# Gripping a loop on a tautomerase family protein

How does an antibody hold a loop in which prolines, a phenylalanine and a methionine are interspersed with charged side chains? It has to cover the greasy groups while leaving the charges and the backbone with partners, whether protein or water. That was the problem posed by our target, a tautomerase family protein from Pseudomonadota.

Here is the target: MPLARISVPEHLSQEQVRALADAVHEGLVETCKVPADDRFQLISRFQPSAMILNPTFPDVMRTPDASIVEITFLGGRSDDQKRKLYGYVVEKAVAAGFVPDDIMITLTENSPIDWSLGCGRAYDGHSAQ

And here is the starting antibody Fv: VH: QVQLQESGPGLVKPSETLSLTCTVSGFSLISHAIHWVRQAPGKGLEWLGVINGKGKTRYNTPFTSRLTISVDTSKNQFSLKLSSVTAADTAVYYCARVDDYTLDHWGQGTLVTVSS VL: EIVLTQSPDFQSVTPKEKVTITCRASQSVVTNLHWYQQKPDQSPKLLIKHASTLMSGIPSRFSGSGSGTDFTLTINSLEAEDAATYYCQQFMSFPLTFGQGTKLEIK

A model of the two together, with the target as the first chain:
Amino acid sequence: MPLARISVPEHLSQEQVRALADAVHEGLVETCKVPADDRFQLISRFQPSAMILNPTFPDVMRTPDASIVEITFLGGRSDDQKRKLYGYVVEKAVAAGFVPDDIMITLTENSPIDWSLGCGRAYDGHSAQ
Amino acid sequence: QVQLQESGPGLVKPSETLSLTCTVSGFSLISHAIHWVRQAPGKGLEWLGVINGKGKTRYNTPFTSRLTISVDTSKNQFSLKLSSVTAADTAVYYCARVDDYTLDHWGQGTLVTVSS
Amino acid sequence: EIVLTQSPDFQSVTPKEKVTITCRASQSVVTNLHWYQQKPDQSPKLLIKHASTLMSGIPSRFSGSGSGTDFTLTINSLEAEDAATYYCQQFMSFPLTFGQGTKLEIK
């Protein structure tokens, strides 16, 4: 049930944006036990004035290609799984022409009760069906 | 008030190491990077490299073997060392702060002459 | 490495005239192209950031335009104090690069 929000500068090529989106999903599958067909992503393109990112904070050297990946998913993943997720996404993004310092990732964990996948029904732990 | 001030020896002999400092105030070294740029007399601007407050650097390709840029956050100082200098390294050396992917504040520059 | 080529290298101009300086990038920099003014014995001064945004305190006679590979700095009514060397600079990718400069003199 991960929901990813991928925010990119408008000038990135469609190929780079798709490669980043694929890297995020593949990373969740490979490092966080997400089923391969469990993919929900929102991709937003921002004009330069709508995306204000500090170029060097805290210990990076970003370029104007800098992008943000926000993932909301069910809790229960270990710190090691999260570290592997970050590494996987960045490695695949670099293969697609991103600089590693340009990929910022944040995670938000929640519980099954916090999801309604449709029909006004809660996805609680009992009804994982 | 953002301020940057370069200082250095003025004269350096060929084959020796050029050493400069950039003393800064009015902004956080942790959240800002410093770029070094030089200008030979009568010539254009040449980017040398950049350092952030954690000591991460990038150097322009021709200088990767000779250039070292460092930071001492306790002294609000950035330093540049260029080894094995020749007359071609005679220039005014500037440090500049980056903001919003621009070099928005520059020091006044310091002339370094490489001469025997 | 992104090469920036300015034109002209030098121009002698009459006060009140319109001056146009161009900068061509060897590959797209989108709008990450900035203009600096350098007067004799002074540090460069940022005039225009991101192709077209005037810095605070810069006279409105200065303007910038362009995107991608072709950029223009315009001075709509030249003043004597505008005699300087002008540089474009890109911050799209490392290494940062500058144009070779355009020197303006007053007739």

Every structure and binding change we will discuss was computed rather than measured. Numbering runs sequentially along each chain, and heavy and light always refer to the antibody. The site centered on target residues L53 to A66, with target H11 and D101 nearby.

## 1. Heavy S31G

We begin in CDR-H1, where heavy S31, which made a backbone hydrogen bond with target T56, became glycine. With S31G, the binder was expected to bind more tightly, and this became the best design so far. The bond to T56 survived, so the serine side chain appeared dispensable, although that does not explain the gain.

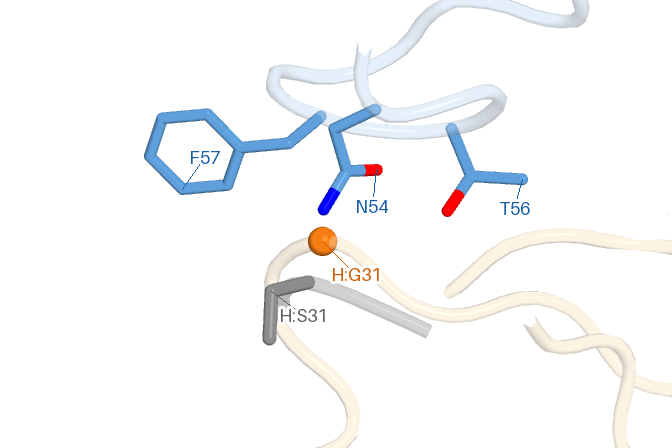
Heavy S31G, with the old residue in gray, the new in orange, and target N54, T56 and F57 in blue. In every panel, a dashed line is a polar contact in that particular model; the text goes by what most predictions agree on, which may be fewer bonds.

## 2. Heavy R58K

In CDR-H2, heavy R58 lay against target M61 and was exchanged for lysine. For the R58K mutant, the predicted affinity held steady, and arginine stayed. Lysine rested on the same methionine, probably because both side chains offer a stretch of hydrocarbon beneath their charge.

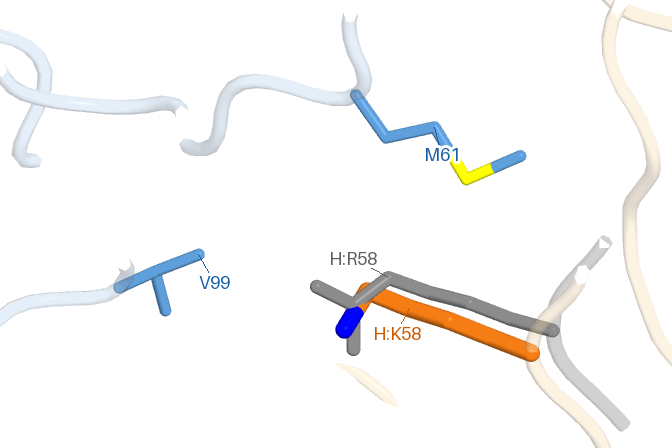
Heavy R58K beside target M61 and V99.

## 3. Heavy K56D + heavy D100M

Heavy K56 touched target M61 and formed a salt bridge with target D101, while heavy D100, in CDR-H3, only grazed target P55. K56D + D100M was likely a wash for predicted binding, and neither was kept.

The new aspartate lost the salt bridge and most of the contact with M61. The methionine settled against P55, while heavy Y101 lost its packing with target R62. Gains and losses may have cancelled, or neither substitution mattered much.

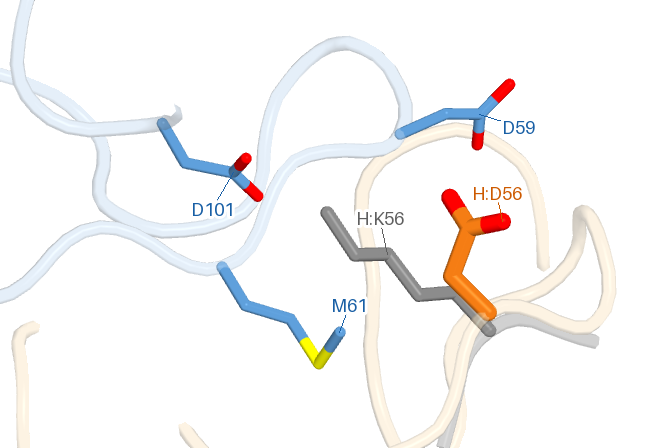
Heavy K56D with target D59, M61 and D101.

## 4. Heavy H32T + heavy Y101I

Heavy H32 only brushed target T56. Heavy Y101, in CDR-H3, lay against target P55, R62, T63 and P64 and hydrogen-bonded to the T63 backbone. With H32T + Y101I, the binder was expected to bind far less tightly, and the pair was dropped.

The mutant could not be placed reliably on the target, so there were no new contacts to read. The well-connected tyrosine was the natural suspect, but this pair alone could not establish that.

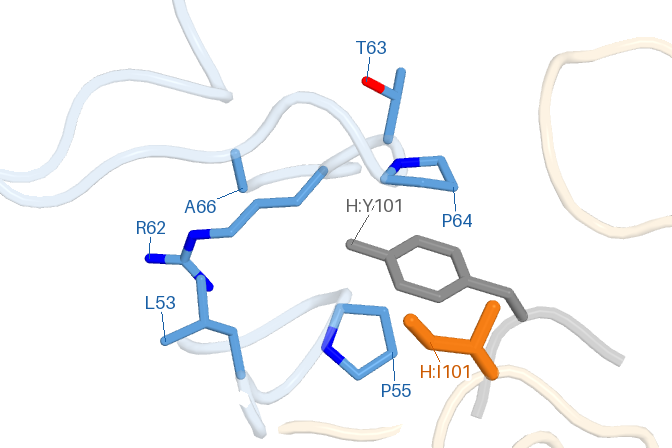
Heavy Y101I among target L53, P55, R62, T63, P64 and A66.

## 5. Light N32S

Over in CDR-L1, light N32 sat against target P64 and was shortened to serine. For this mutant, the computed affinity declined, so asparagine remained.

Serine scarcely reached the proline. Heavy Y101 also lost its packing with target R62, although light F94 picked up target M61. The asparagine's extra length probably helped hold this end of the loop.

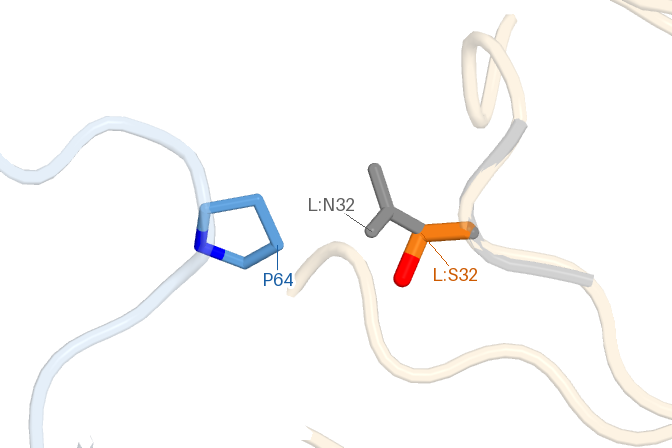
Light N32S next to target P64.

## 6. Heavy Y101D + light V30Y

Here aspartate replaced the heavy tyrosine that spanned target P55 and R62 to P64, and tyrosine replaced light V30, which touched target H11. Y101D + V30Y was likely a severe setback for predicted binding and was set aside.

No trustworthy complex emerged. A small charged group would plausibly be a poor substitute for a ring against prolines, though added bulk near H11 could also have hurt.

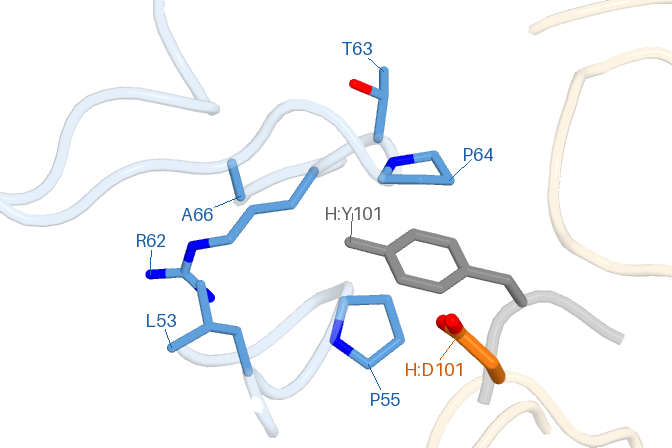
Heavy Y101D with target P55, R62, T63 and P64.

## 7. Heavy K54D

This substitution reversed the charge of heavy K54, a CDR-H2 residue lying against target D59. With K54D, the binder was expected to bind less tightly, and lysine was retained.

The aspartate hydrogen-bonded to the D59 backbone. Heavy I30 gained packing with target F57, heavy K56 with target D59, and heavy G31 formed a backbone hydrogen bond with target N54, while heavy Y101 lost target R62. Notice that added contacts did not mean a better prediction. Repulsion between neighboring carboxylates may have outweighed them.

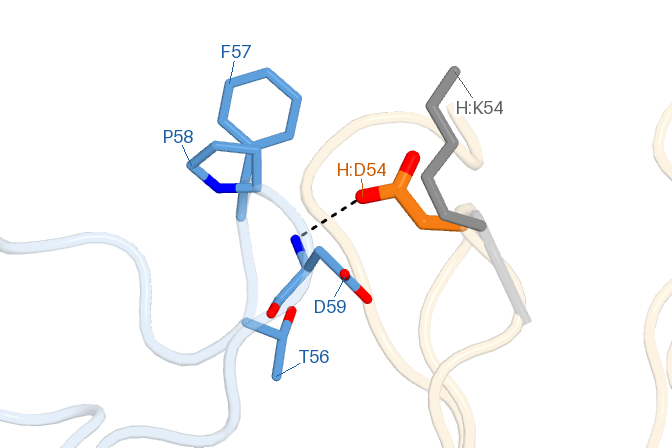
Heavy K54D, with the old binder laid onto the new pose, near target T56, F57, P58 and D59.

## 8. Heavy K56H

Histidine now replaced heavy K56, the partner of target M61 and D101. For the K56H mutant, the modelled affinity was essentially unchanged, and the best design so far stood.

Histidine made only glancing contact with target D59 and M61, and the salt bridge was gone. Together with the earlier aspartate mutant, this suggested that the bridge contributed little, as is common when water competes for the charges.

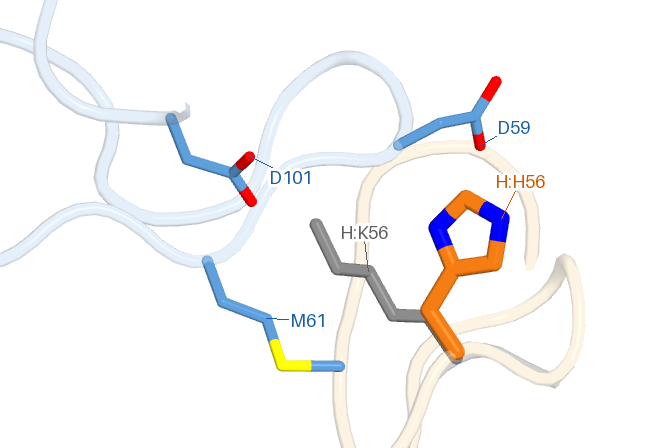
Heavy K56H near target D59, M61 and D101.

## 9. Heavy T57I + heavy Y101V

Branched hydrocarbons replaced both heavy T57, which skimmed target M61, and heavy Y101, with its ring against the target prolines and its bond to T63. T57I + Y101V was predicted to be a major setback, and neither went forward.

The bound arrangement was too uncertain to interpret. Valine is hydrophobic but probably lacked the tyrosine's reach and flat face, although a cost from T57I could not be excluded.

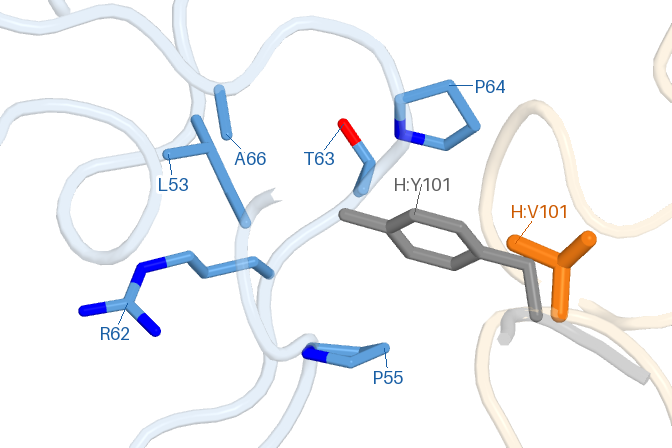
Heavy Y101V, laid onto the earlier design's pose, with target P55, R62, T63 and P64.

## 10. Heavy I30L + heavy Y101F

Heavy I30, then only just touching target F57, became leucine. Heavy Y101, hydrogen-bonded to target T63, became phenylalanine. With I30L + Y101F, weaker binding was expected, and the pair was not kept.

Phenylalanine preserved the packing with target P55, R62, T63 and P64 but lost the hydrogen bond. Leucine met target F57 and P58, and heavy G31 gained a backbone hydrogen bond with target N54. The decline was milder than in mutants lacking the ring. A reasonable reading is that the ring anchored the interface and the hydroxyl added to it, though leucine's effect was not separated.

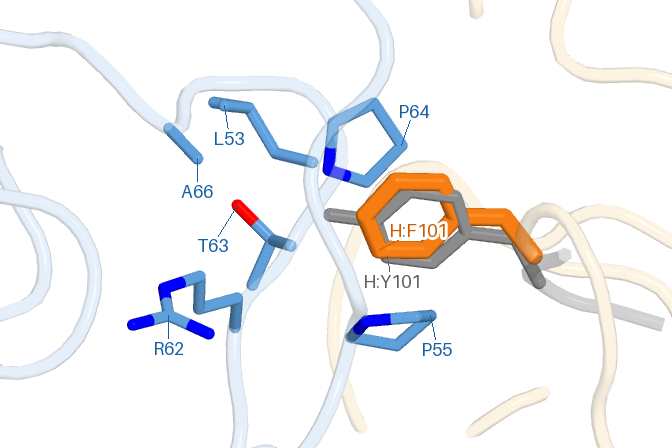
Heavy Y101F alongside target P55, R62, T63 and P64.

## 11. Light V30S + light M55Q

Both substitutions added polarity. Light V30 rested on target H11, while light M55, in CDR-L2, had no consistent target contact. For this mutant, the predicted affinity fell, and both original residues stayed.

Serine still met H11, and glutamine found no stable partner, so the contacts did not explain the loss.

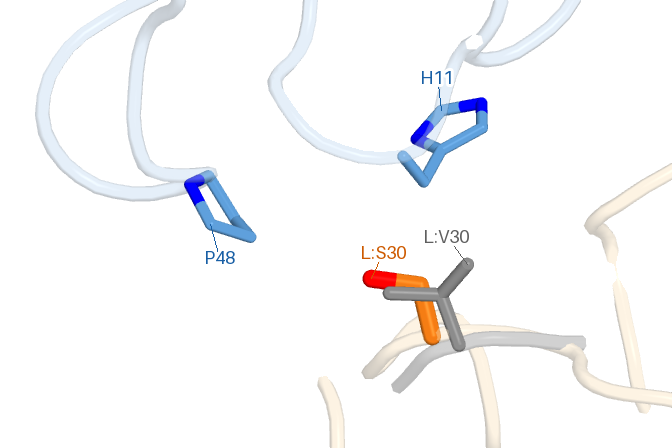
Light V30S with target H11 and P48.

## 12. Heavy N52T + heavy R58L

Back in CDR-H2, heavy N52 and R58 both leaned on target M61. N52T + R58L was likely an improvement in predicted binding, and the pair joined S31G in the best design so far.

Threonine packed against target D59 and hydrogen-bonded to it. Leucine kept the contact with M61, which light F94 now reached too. A hydroxyl for the aspartate and greasier surroundings for the methionine both made chemical sense, but neither substitution could claim the credit alone.

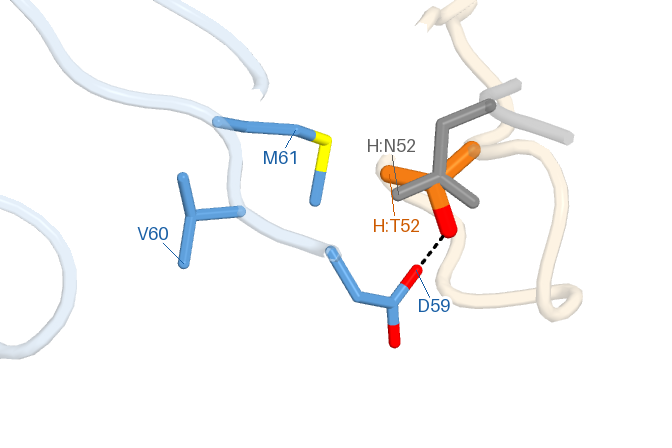
Heavy N52T beside target D59, V60 and M61.

## 13. Heavy K54R

Heavy K54, still against target D59, became arginine. With K54R, the binder was expected to bind about as tightly, so lysine stayed. Arginine made the same contact. Since aspartate had fared worse here, charge seemed to matter more than the exact shape of the side chain.

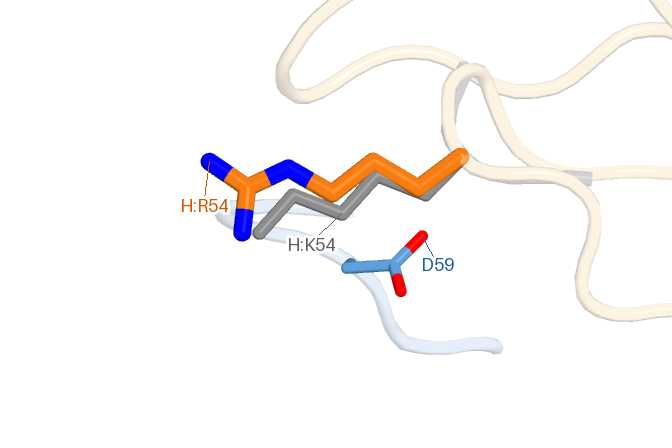
Heavy K54R next to target D59.

## 14. Heavy T52N + light F91Y

Heavy T52, bonded to target D59, returned to asparagine. Light F91, in CDR-L3 at the fringe of target R62 and P64, became tyrosine. For this mutant, the computed affinity dropped, and neither substitution was adopted.

Asparagine bonded to the D59 backbone and packed against target M61, while the tyrosine remained peripheral. Heavy G31 traded its backbone bond with target P58 for one with D59, and light F94 lost M61. This was consistent with threonine suiting the position better, though F91Y may have shared the blame.

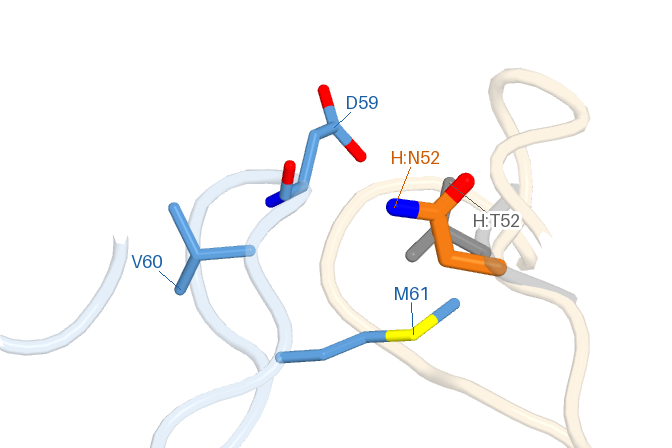
Heavy T52N with target D59, V60 and M61.

## 15. Heavy H32T

Heavy H32, in faint contact with target T56, was now changed on its own. H32T was predicted to be a wash, and histidine was kept. Threonine touched T56 just as lightly. Although the background had changed, this pointed to Y101I as the main cause of the large loss in the fourth mutant.

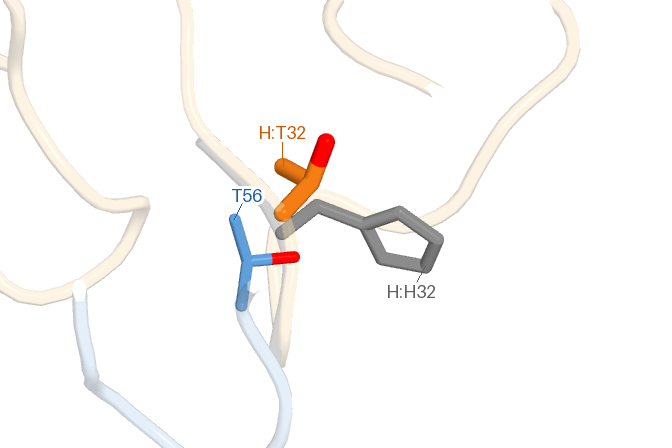
Heavy H32T near target T56.

## 16. Heavy T52E + heavy Y101Q

Glutamate replaced heavy T52, the partner of target D59, and glutamine replaced heavy Y101, which covered target P55 and R62 to P64. With T52E + Y101Q, the binder was expected to bind much more weakly, and the mutant was discarded.

Its position on the target could not be settled. Glutamine can hydrogen-bond but offers no ring, and glutamate would bring negative charge toward D59. Either or both could have been responsible.

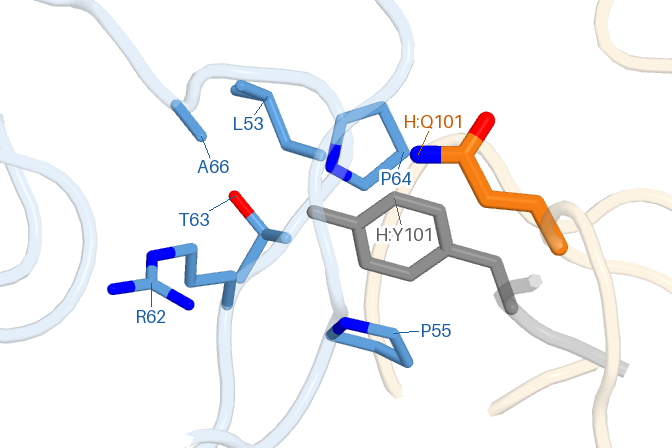
Heavy Y101Q amid target P55, R62, T63 and P64.

## 17. Heavy G31H

Heavy G31 made backbone hydrogen bonds with target T56 and P58, and here it became histidine. For the G31H mutant, the predicted affinity improved, and the substitution was kept.

Histidine lay against target N54 and F57, and a backbone hydrogen bond with N54 replaced the earlier ones. Heavy I30 closed onto target F57 and P58, and heavy A33 exchanged its packing with target T56 for a backbone hydrogen bond. Size alone could not explain why glycine beat serine and histidine beat glycine. The ring perhaps reached surface that neither smaller residue could.

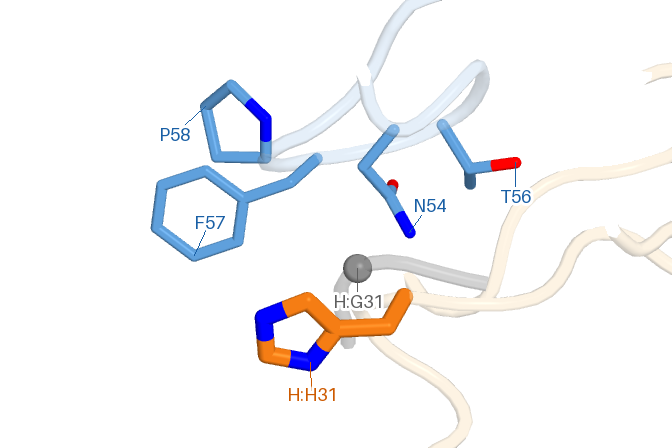
Heavy G31H with target N54, T56, F57 and P58.

## What the predictions favored

That mutant was the best overall. It differed from the start by heavy S31H + N52T + R58L, had a confidently modelled interface, and was predicted to bind far better.

Here is its sequence: VH: QVQLQESGPGLVKPSETLSLTCTVSGFSLIHHAIHWVRQAPGKGLEWLGVITGKGKTLYNTPFTSRLTISVDTSKNQFSLKLSSVTAADTAVYYCARVDDYTLDHWGQGTLVTVSS VL: EIVLTQSPDFQSVTPKEKVTITCRASQSVVTNLHWYQQKPDQSPKLLIKHASTLMSGIPSRFSGSGSGTDFTLTINSLEAEDAATYYCQQFMSFPLTFGQGTKLEIK

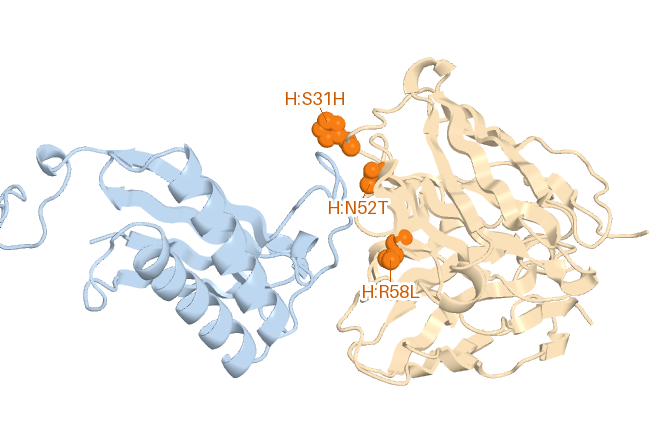
The whole final complex, with the target pale blue, the binder pale orange, and side chains that differ from the start as orange spheres.

So what did this target want? Above all, the predictions favored tyrosine at heavy 101, with its ring against target P55 and R62 to P64 and a hydrogen bond to the T63 backbone. Light N32 and M92 supported it at target P64, while light V30 and M92 covered target H11.

Around target M61, the favored design offered hydrophobic side chains: heavy V50, heavy L58 and light F94. Beside target D59, it placed a small hydroxyl residue at heavy 52 and a positive charge at heavy 54. Histidine at heavy 31 covered target N54 and F57. Heavy 32 and heavy 56 tolerated the changes tried, even at the cost of a salt bridge.

The predictions argued against losing the aromatic ring at heavy 101, putting an acid at heavy 54, or shortening light 32 to serine.